Client: My target is a zinc-binding domain-containing protein. What does its site offer my 76-residue minibinder?

Target sequence: MASSSRRCCENDPNSFCYTCGEYMLKKQRNTITSFVKKAYFWYFGMKLGDQDKYWAPHFTCRSCVEKLRNWTLGKSLSLPFGIPMVWREPQNHVDDCHFCLCKIAGYNNRSKSNIVYPNLKSAMRPVAHCENIPVPTRPEAFDSANISESESDEKDLDFTVKNEVQ

Starting binder: QEEEEEEEALRYKLRYLEQNIDRLAEYFANSDGLDYFLQYLDNLIDNTDNEEIIKAFKKFRRSLLRKVKELRREQQ

This is the structural model for those sequences.
């Protein structure tokens, strides 16, 4: 415990999705928004945290964000797992570090599905939905939030005041 | 408030867990993911200092473990 100076991990922690733990290309990284934090919390019951921690990813992949959004909209395609990655500070970088143990060199967007991910004490793999672990029903809390986001998209135009006269 | 919405979300998750307790017990009686699931439950408990919610999650945890143990005994 005398040394707290961690050198750079073999792979950038931000190359991995906070939610599913899978490798992301730089352009596939999504900033974690308040919407994503809310949807994540209602889906899993866990706070999406650790954004001040060097040992946890600070981004979520586009696929996880889209599937969380689909769930909030009542669409059929949701996340494939009921328990996400749970990140903890690695005990060491030899046998308990997701970012050091994953072999991602040489993979592209098509071949990355072949990456084998370890199941570590500091980064255990998500638990898939199945017959015994069903997708949760969508809570009513998202009806208001979704309405607000739709209006924001439409407010890109400066016509609102002129069109209300009728 | 944000705290009130978070407590509502945790109660929503608790209902989900309780409604599925028999399915979950069967899953974990036939798999080796139980310890991970217990750690996940402990993480949920850490999201709140509301003693009523904490007590309910702890009750669920005990009930789940009892059902898993009973199912493992019956299936052997």
């Amino acid at each position: 415990m005398a040394s707290s100076s961690r050198r750079c991990c073999e792979n950038d922690p931000n190359s991995f999705c906070y939610t599913c733990g899978e490798y992301m290309l730089k352009k596939q990284r999504n900033t974690i928004t308040s919407f994503v934090k809310k949807a994540y919390f209602w889906y899993f019951g866990m706070k999406l945290g650790d954004q001040d921690k060097y040992w946890a990813p600070h981004f979520t992949c586009r696929s996880c964000v889209e599937k969380l959004r689909n769930w909030t909209l009542g669409k059929s395609l949701s996340l494939p797992f009921g328990i996400p990655m749970v990140w903890r500070e690695p005990q060491n970088h030899v046998d308990d570090c997701h970012f050091c143990l994953c072999k991602i060199a040489g993979y592209n967007n098509r071949s990355k599905s072949n990456i084998v991910y370890p199941n570590l004490k500091s980064a255990m793999r998500p638990v898939a939905h199945c017959e015994n672990i069903p997708v949760p029903t969508r809570p009513e809390a998202f009806d208001s939030a979704n309405i607000s986001e739709s209006e924001s998209d439409e407010k890109d135009l400066d016509f609102t005041v002129k069109n209300e006269v009728q | 408030q944000e705290e009130e919405e978070e407590e509502e979300a945790l109660r929503y998750k608790l209902r989900y867990l309780e409604q599925n307790i028999d399915r979950l017990a069967e899953y974990f009686a036939n798999s080796d993911g139980l310890d991970y699931f217990l750690q996940y439950l402990d993480n949920l408990i850490d999201n709140t200092d509301n003693e009523e919610i904490i007590k309910a999650f702890k009750k669920f945890r005990r009930s789940l473990l009892r059902k898993v143990k009973e199912l493992r005994r019956e299936q052997q």

Consultant: The site combines a helix, bearing the aromatic residues F41, W42, Y43 and F44, with loops that include M46, I83, M124 and the stretch from C130 to P139. The binder meets it with two helices. All the structures and effects on binding I describe are computed predictions, with no laboratory measurement behind them.

Client: What does N47M do in the binder's second helix?

Consultant: The modelled interface deteriorates. Binder N47 rests against target F41 and K47 and hydrogen-bonds to the backbone of G45. Methionine touches target M46 and K47 but gives up F41 and the hydrogen bond, which suggests the polar amide is useful in this setting. The starting design remains the running best.

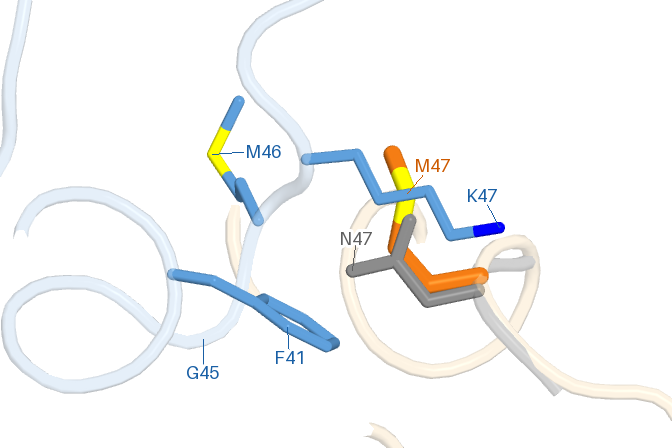
The N47M edit, with the old side chain in gray, the new one in orange, and target F41, G45, M46 and K47 in blue. Dashes in these pictures mark polar contacts in a single prediction; the discussion ignores those that don't recur across predictions.

Client: And R23K, in the first helix?

Consultant: It leaves the modelled interface essentially unchanged, so it is not kept. Both residues lie against target N132 and hydrogen-bond to it through their own backbone. Lysine is also long, flexible and positive, which probably lets it stand in for arginine.

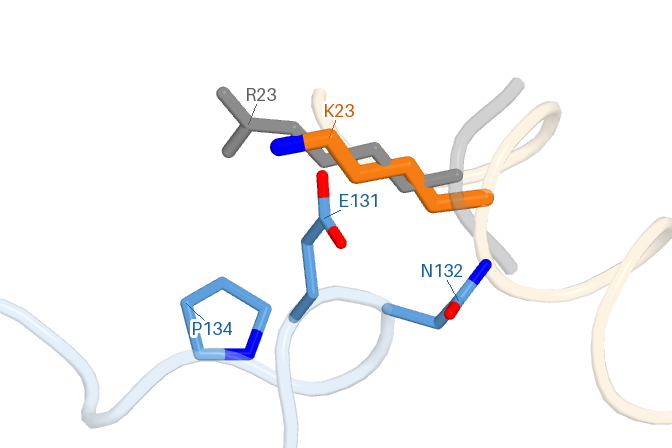
Binder edit R23K beside target E131, N132 and P134.

Client: How does the K13Q variant fare?

Consultant: The modelled interface deteriorates sharply. Glutamine keeps lysine's contacts with target F44 and G45 but loses the hydrogen bond to the backbone of Y43. Lysine's longer reach and charged tip may suit a backbone carbonyl at the end of the target's helix.

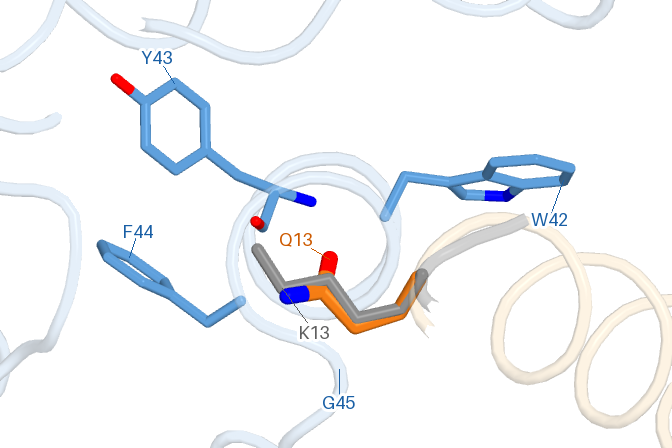
Binder edit K13Q with target Y43, F44 and G45.

Client: What about Y12L?

Consultant: There is a large deterioration in the modelled interface. Binder Y12 contacts target W42 and P139 and hydrogen-bonds to the backbone of T137. With leucine, the binder cannot be placed reliably, so there are no new contacts to read. Aromatic rings pair well with tryptophan and proline, and leucine may be a poor substitute for that flat face.

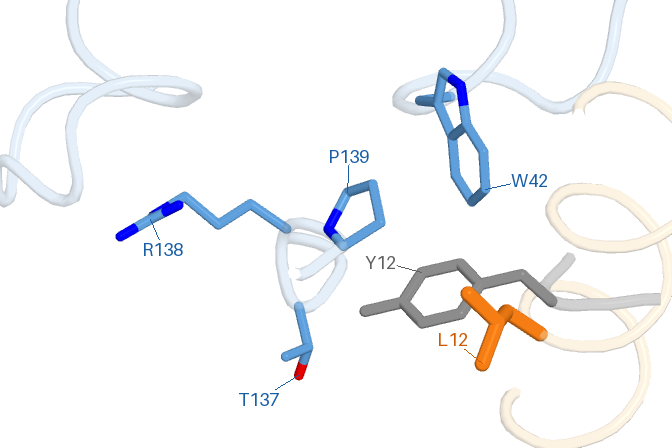
Binder edit Y12L near target W42, T137 and P139.

Client: What happens with Y27R?

Consultant: The modelled interface deteriorates severely. The tyrosine nestles among target V127, C130, N132 and I133, whereas the arginine variant has no dependable binding position. A charged group is plausibly unwelcome on this largely nonpolar patch.

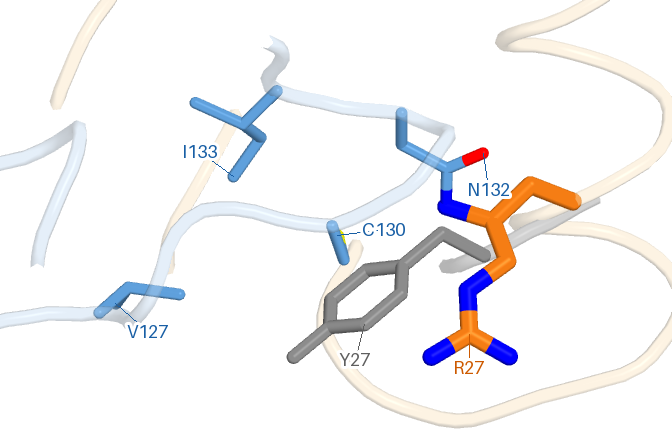
Binder edit Y27R among target V127, C130, N132 and I133.

Client: And Y36H, in the second helix?

Consultant: The modelled interface improves, and this variant becomes the running best. Tyrosine touches target I83, V86, M124 and V127 and hydrogen-bonds to the backbone of P84, while histidine here retains only M124. Elsewhere, binder Q39 gains contact with target M124, and binder N47 picks up target M46 and a hydrogen bond to the backbone of target K47. The smaller ring may let the helix settle differently, since its own contacts do not explain the gain.

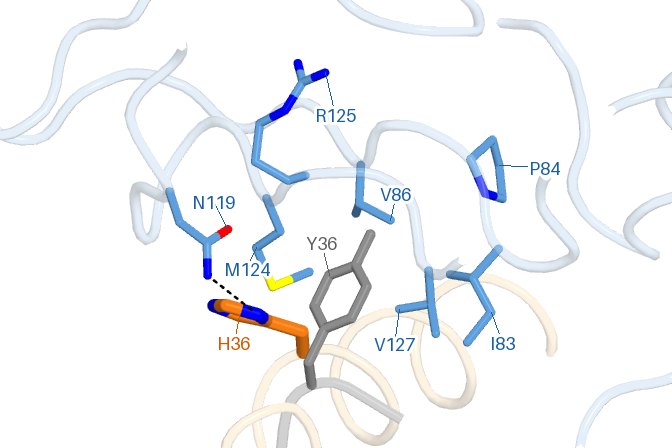
Binder edit Y36H with target I83, P84, V86, M124 and V127.

Client: With H36 carried forward, what does A9W do?

Consultant: It makes the modelled interface deteriorate greatly. Binder A9 sits against target F41 and W42, and with tryptophan no trustworthy arrangement of the complex emerges. The likely reason is that a methyl group fits against those rings where a bulky indole cannot.

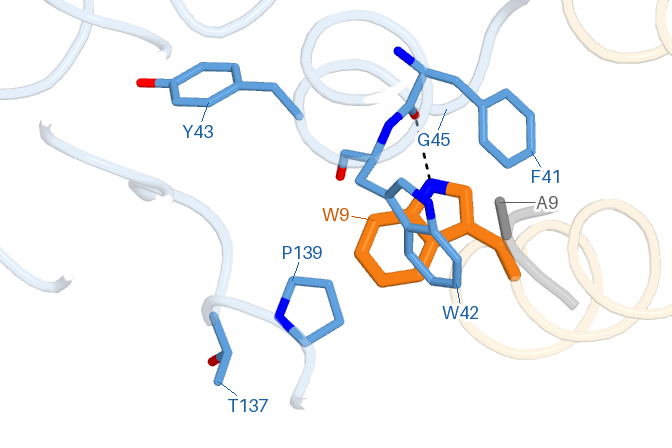
Binder edit A9W facing target F41, W42, Y43 and G45.

Client: How about H36I?

Consultant: The modelled interface deteriorates markedly, so H36 stays. Isoleucine still touches target M124, as histidine does, but other contacts vanish: binder Q39 with target M124, binder Y40 with target P84, and binder N47 with target M46. Being smaller than tyrosine is evidently not enough, and histidine's flat shape or polarity may matter.

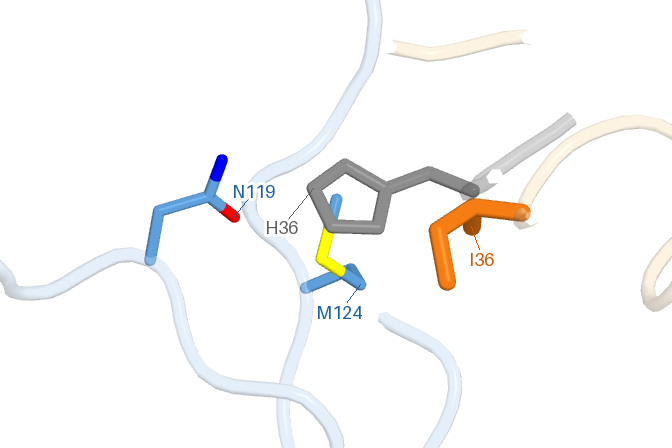
Binder edit H36I beside target N119 and M124.

Client: What comes of Y12F?

Consultant: The modelled interface holds about level, and the running best keeps Y12. Phenylalanine preserves the contacts with target W42 and P139 while dropping the hydrogen bond to T137. Set beside the leucine variant, this suggests that the ring matters much more than the hydroxyl.

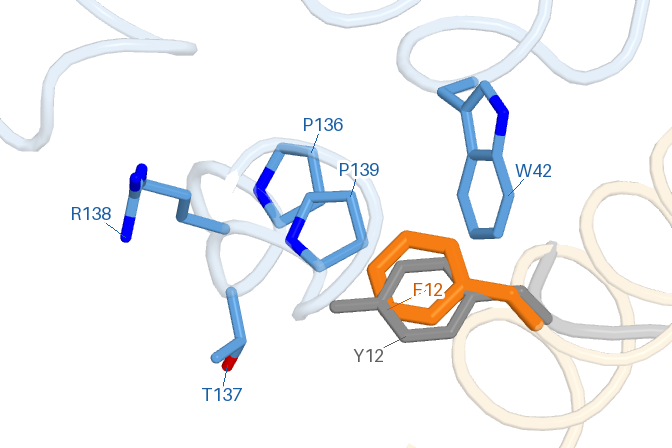
Binder edit Y12F with target W42, T137 and P139.

Client: And R23W?

Consultant: Here the modelled interface deteriorates steeply. Arginine lies along target N132, but the tryptophan variant's placement is too uncertain to interpret. Although the hydrogen bond at this position comes from the binder's backbone, the side chain seems to count, and a broad, rigid ring may fit poorly beside the loop.

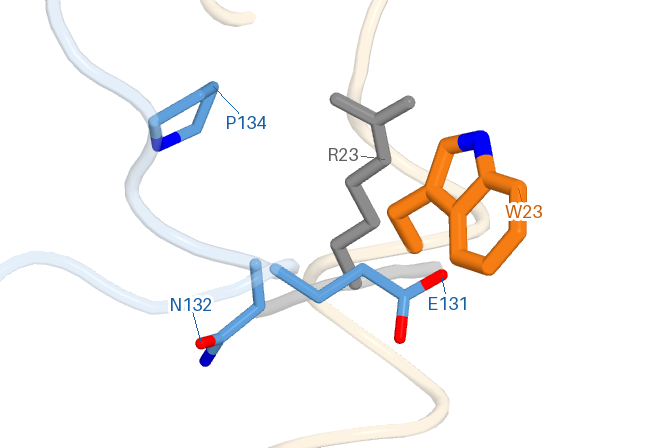
Binder edit R23W near target E131, N132 and P134.

Client: What does Y12K give?

Consultant: A large deterioration of the modelled interface. The tyrosine's contacts with target W42 and P139 give way to a complex with no reliable geometry. Like leucine, lysine lacks an aromatic ring, and it also brings a charge to a nonpolar surface, so either feature could contribute.

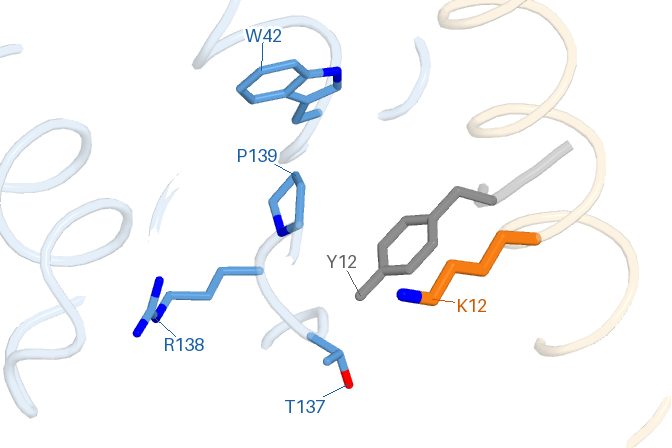
Binder edit Y12K alongside target W42, T137, R138 and P139.

Client: How does R23D turn out?

Consultant: The modelled interface deteriorates heavily. The binder has no convincing placement, so I cannot say whether the contact with target N132 survives. Aspartate is short and negative, and nearby target E131 might repel it. A preference for a long, positive side chain would fit the lysine, tryptophan and aspartate variants alike.

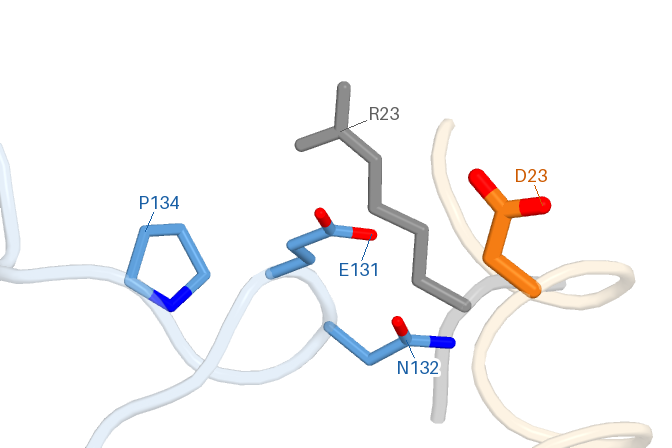
Binder edit R23D next to target E131, N132 and P134.

Client: What about A9F?

Consultant: Again the modelled interface deteriorates drastically. Where alanine tucks against target F41 and W42, phenylalanine leaves the binder's position unresolved. Together with the tryptophan variant, this points to a lack of room for large rings.

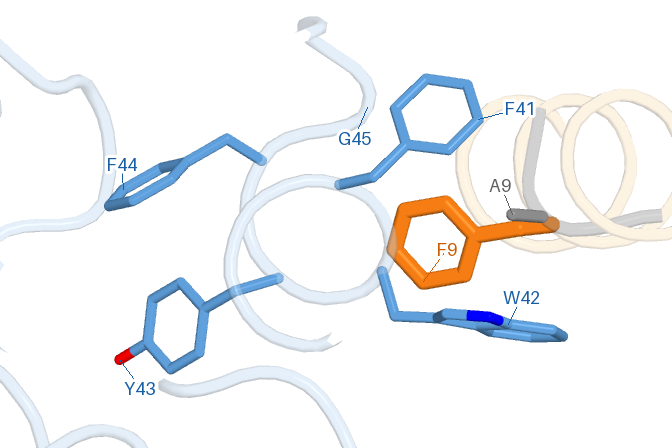
Binder edit A9F, laid onto the earlier design's pose, with target F41, W42, Y43, F44 and G45.

Client: And L44V, in the second helix?

Consultant: With this edit the modelled interface improves, so V44 joins H36 in the running best. Leucine touches target G45 and M46, and valine only M46. Binder D35 gains contact with target M124, while binder Y40 loses target P84. Binder N47 gives up target F41 and the hydrogen bond to G45, but its backbone now bonds to target K47. The shorter side chain may let the helix reseat, though these mixed changes offer no clear explanation.

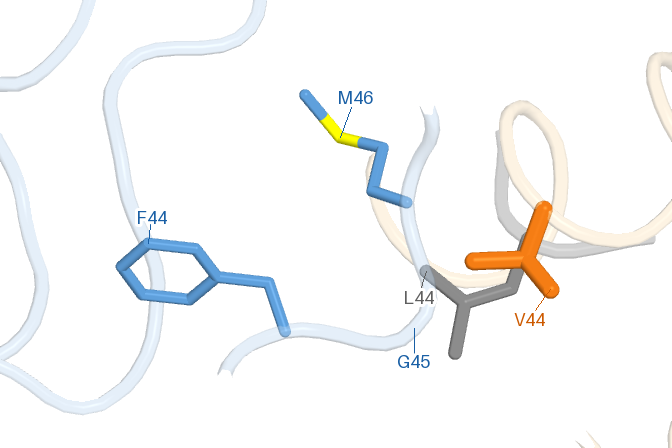
Binder edit L44V beside target F44, G45 and M46.

Client: What does F37W do on that background?

Consultant: The modelled interface deteriorates strongly, and F37 stays. Phenylalanine leans on target I83, whereas the tryptophan variant cannot be positioned with confidence. The larger ring probably crowds this hydrophobic contact.

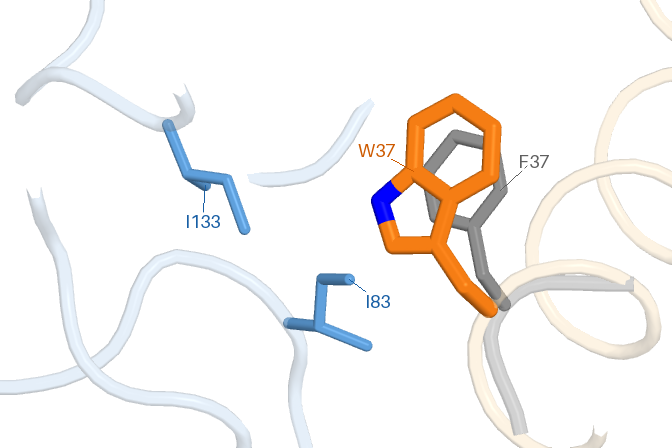
Binder edit F37W near target I83 and I133.

Client: Which design is best overall?

Consultant: The one carrying Y36H and L44V, whose modelled interface improves on the start and is predicted with confidence.

Final binder: QEEEEEEEALRYKLRYLEQNIDRLAEYFANSDGLDHFLQYLDNVIDNTDNEEIIKAFKKFRRSLLRKVKELRREQQ

In this complex, binder H36 touches target I83, V86, M124 and V127 and hydrogen-bonds to the backbones of P84 and R125. That is a broader role than it shows when first introduced, so its exact contacts deserve some caution.

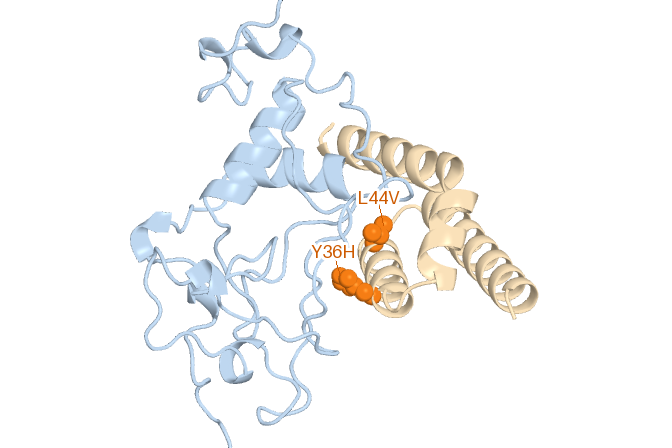
The whole final complex, with the target in pale blue, the binder in pale orange, and the side chains changed by Y36H and L44V as orange spheres.

Client: So what does this target want from a binder?

Consultant: On the binder's first helix, the predictions favor a small residue at position 9 against target F41 and W42, and tyrosine or phenylalanine at 12 against target W42 and P139. They favor lysine at 13 to reach the backbone of target Y43, arginine or lysine at 23 beside target N132, and tyrosine at 27 on the patch around target V127 and I133. Binder E5 and E6 form salt bridges with target K38 and K47, though no variant probes their importance.

On the second helix, they favor histidine at 36 near target M124, phenylalanine at 37 against target I83, and a compact valine at 44 against target M46. Asparagine is preferred to methionine at 47, at least in the starting design.

The predictions argue against large rings at binder position 9, tryptophan at 23 or 37, aspartate at 23, glutamine at 13, isoleucine at 36, and giving up the aromatic ring at 12 or trading it for arginine at 27.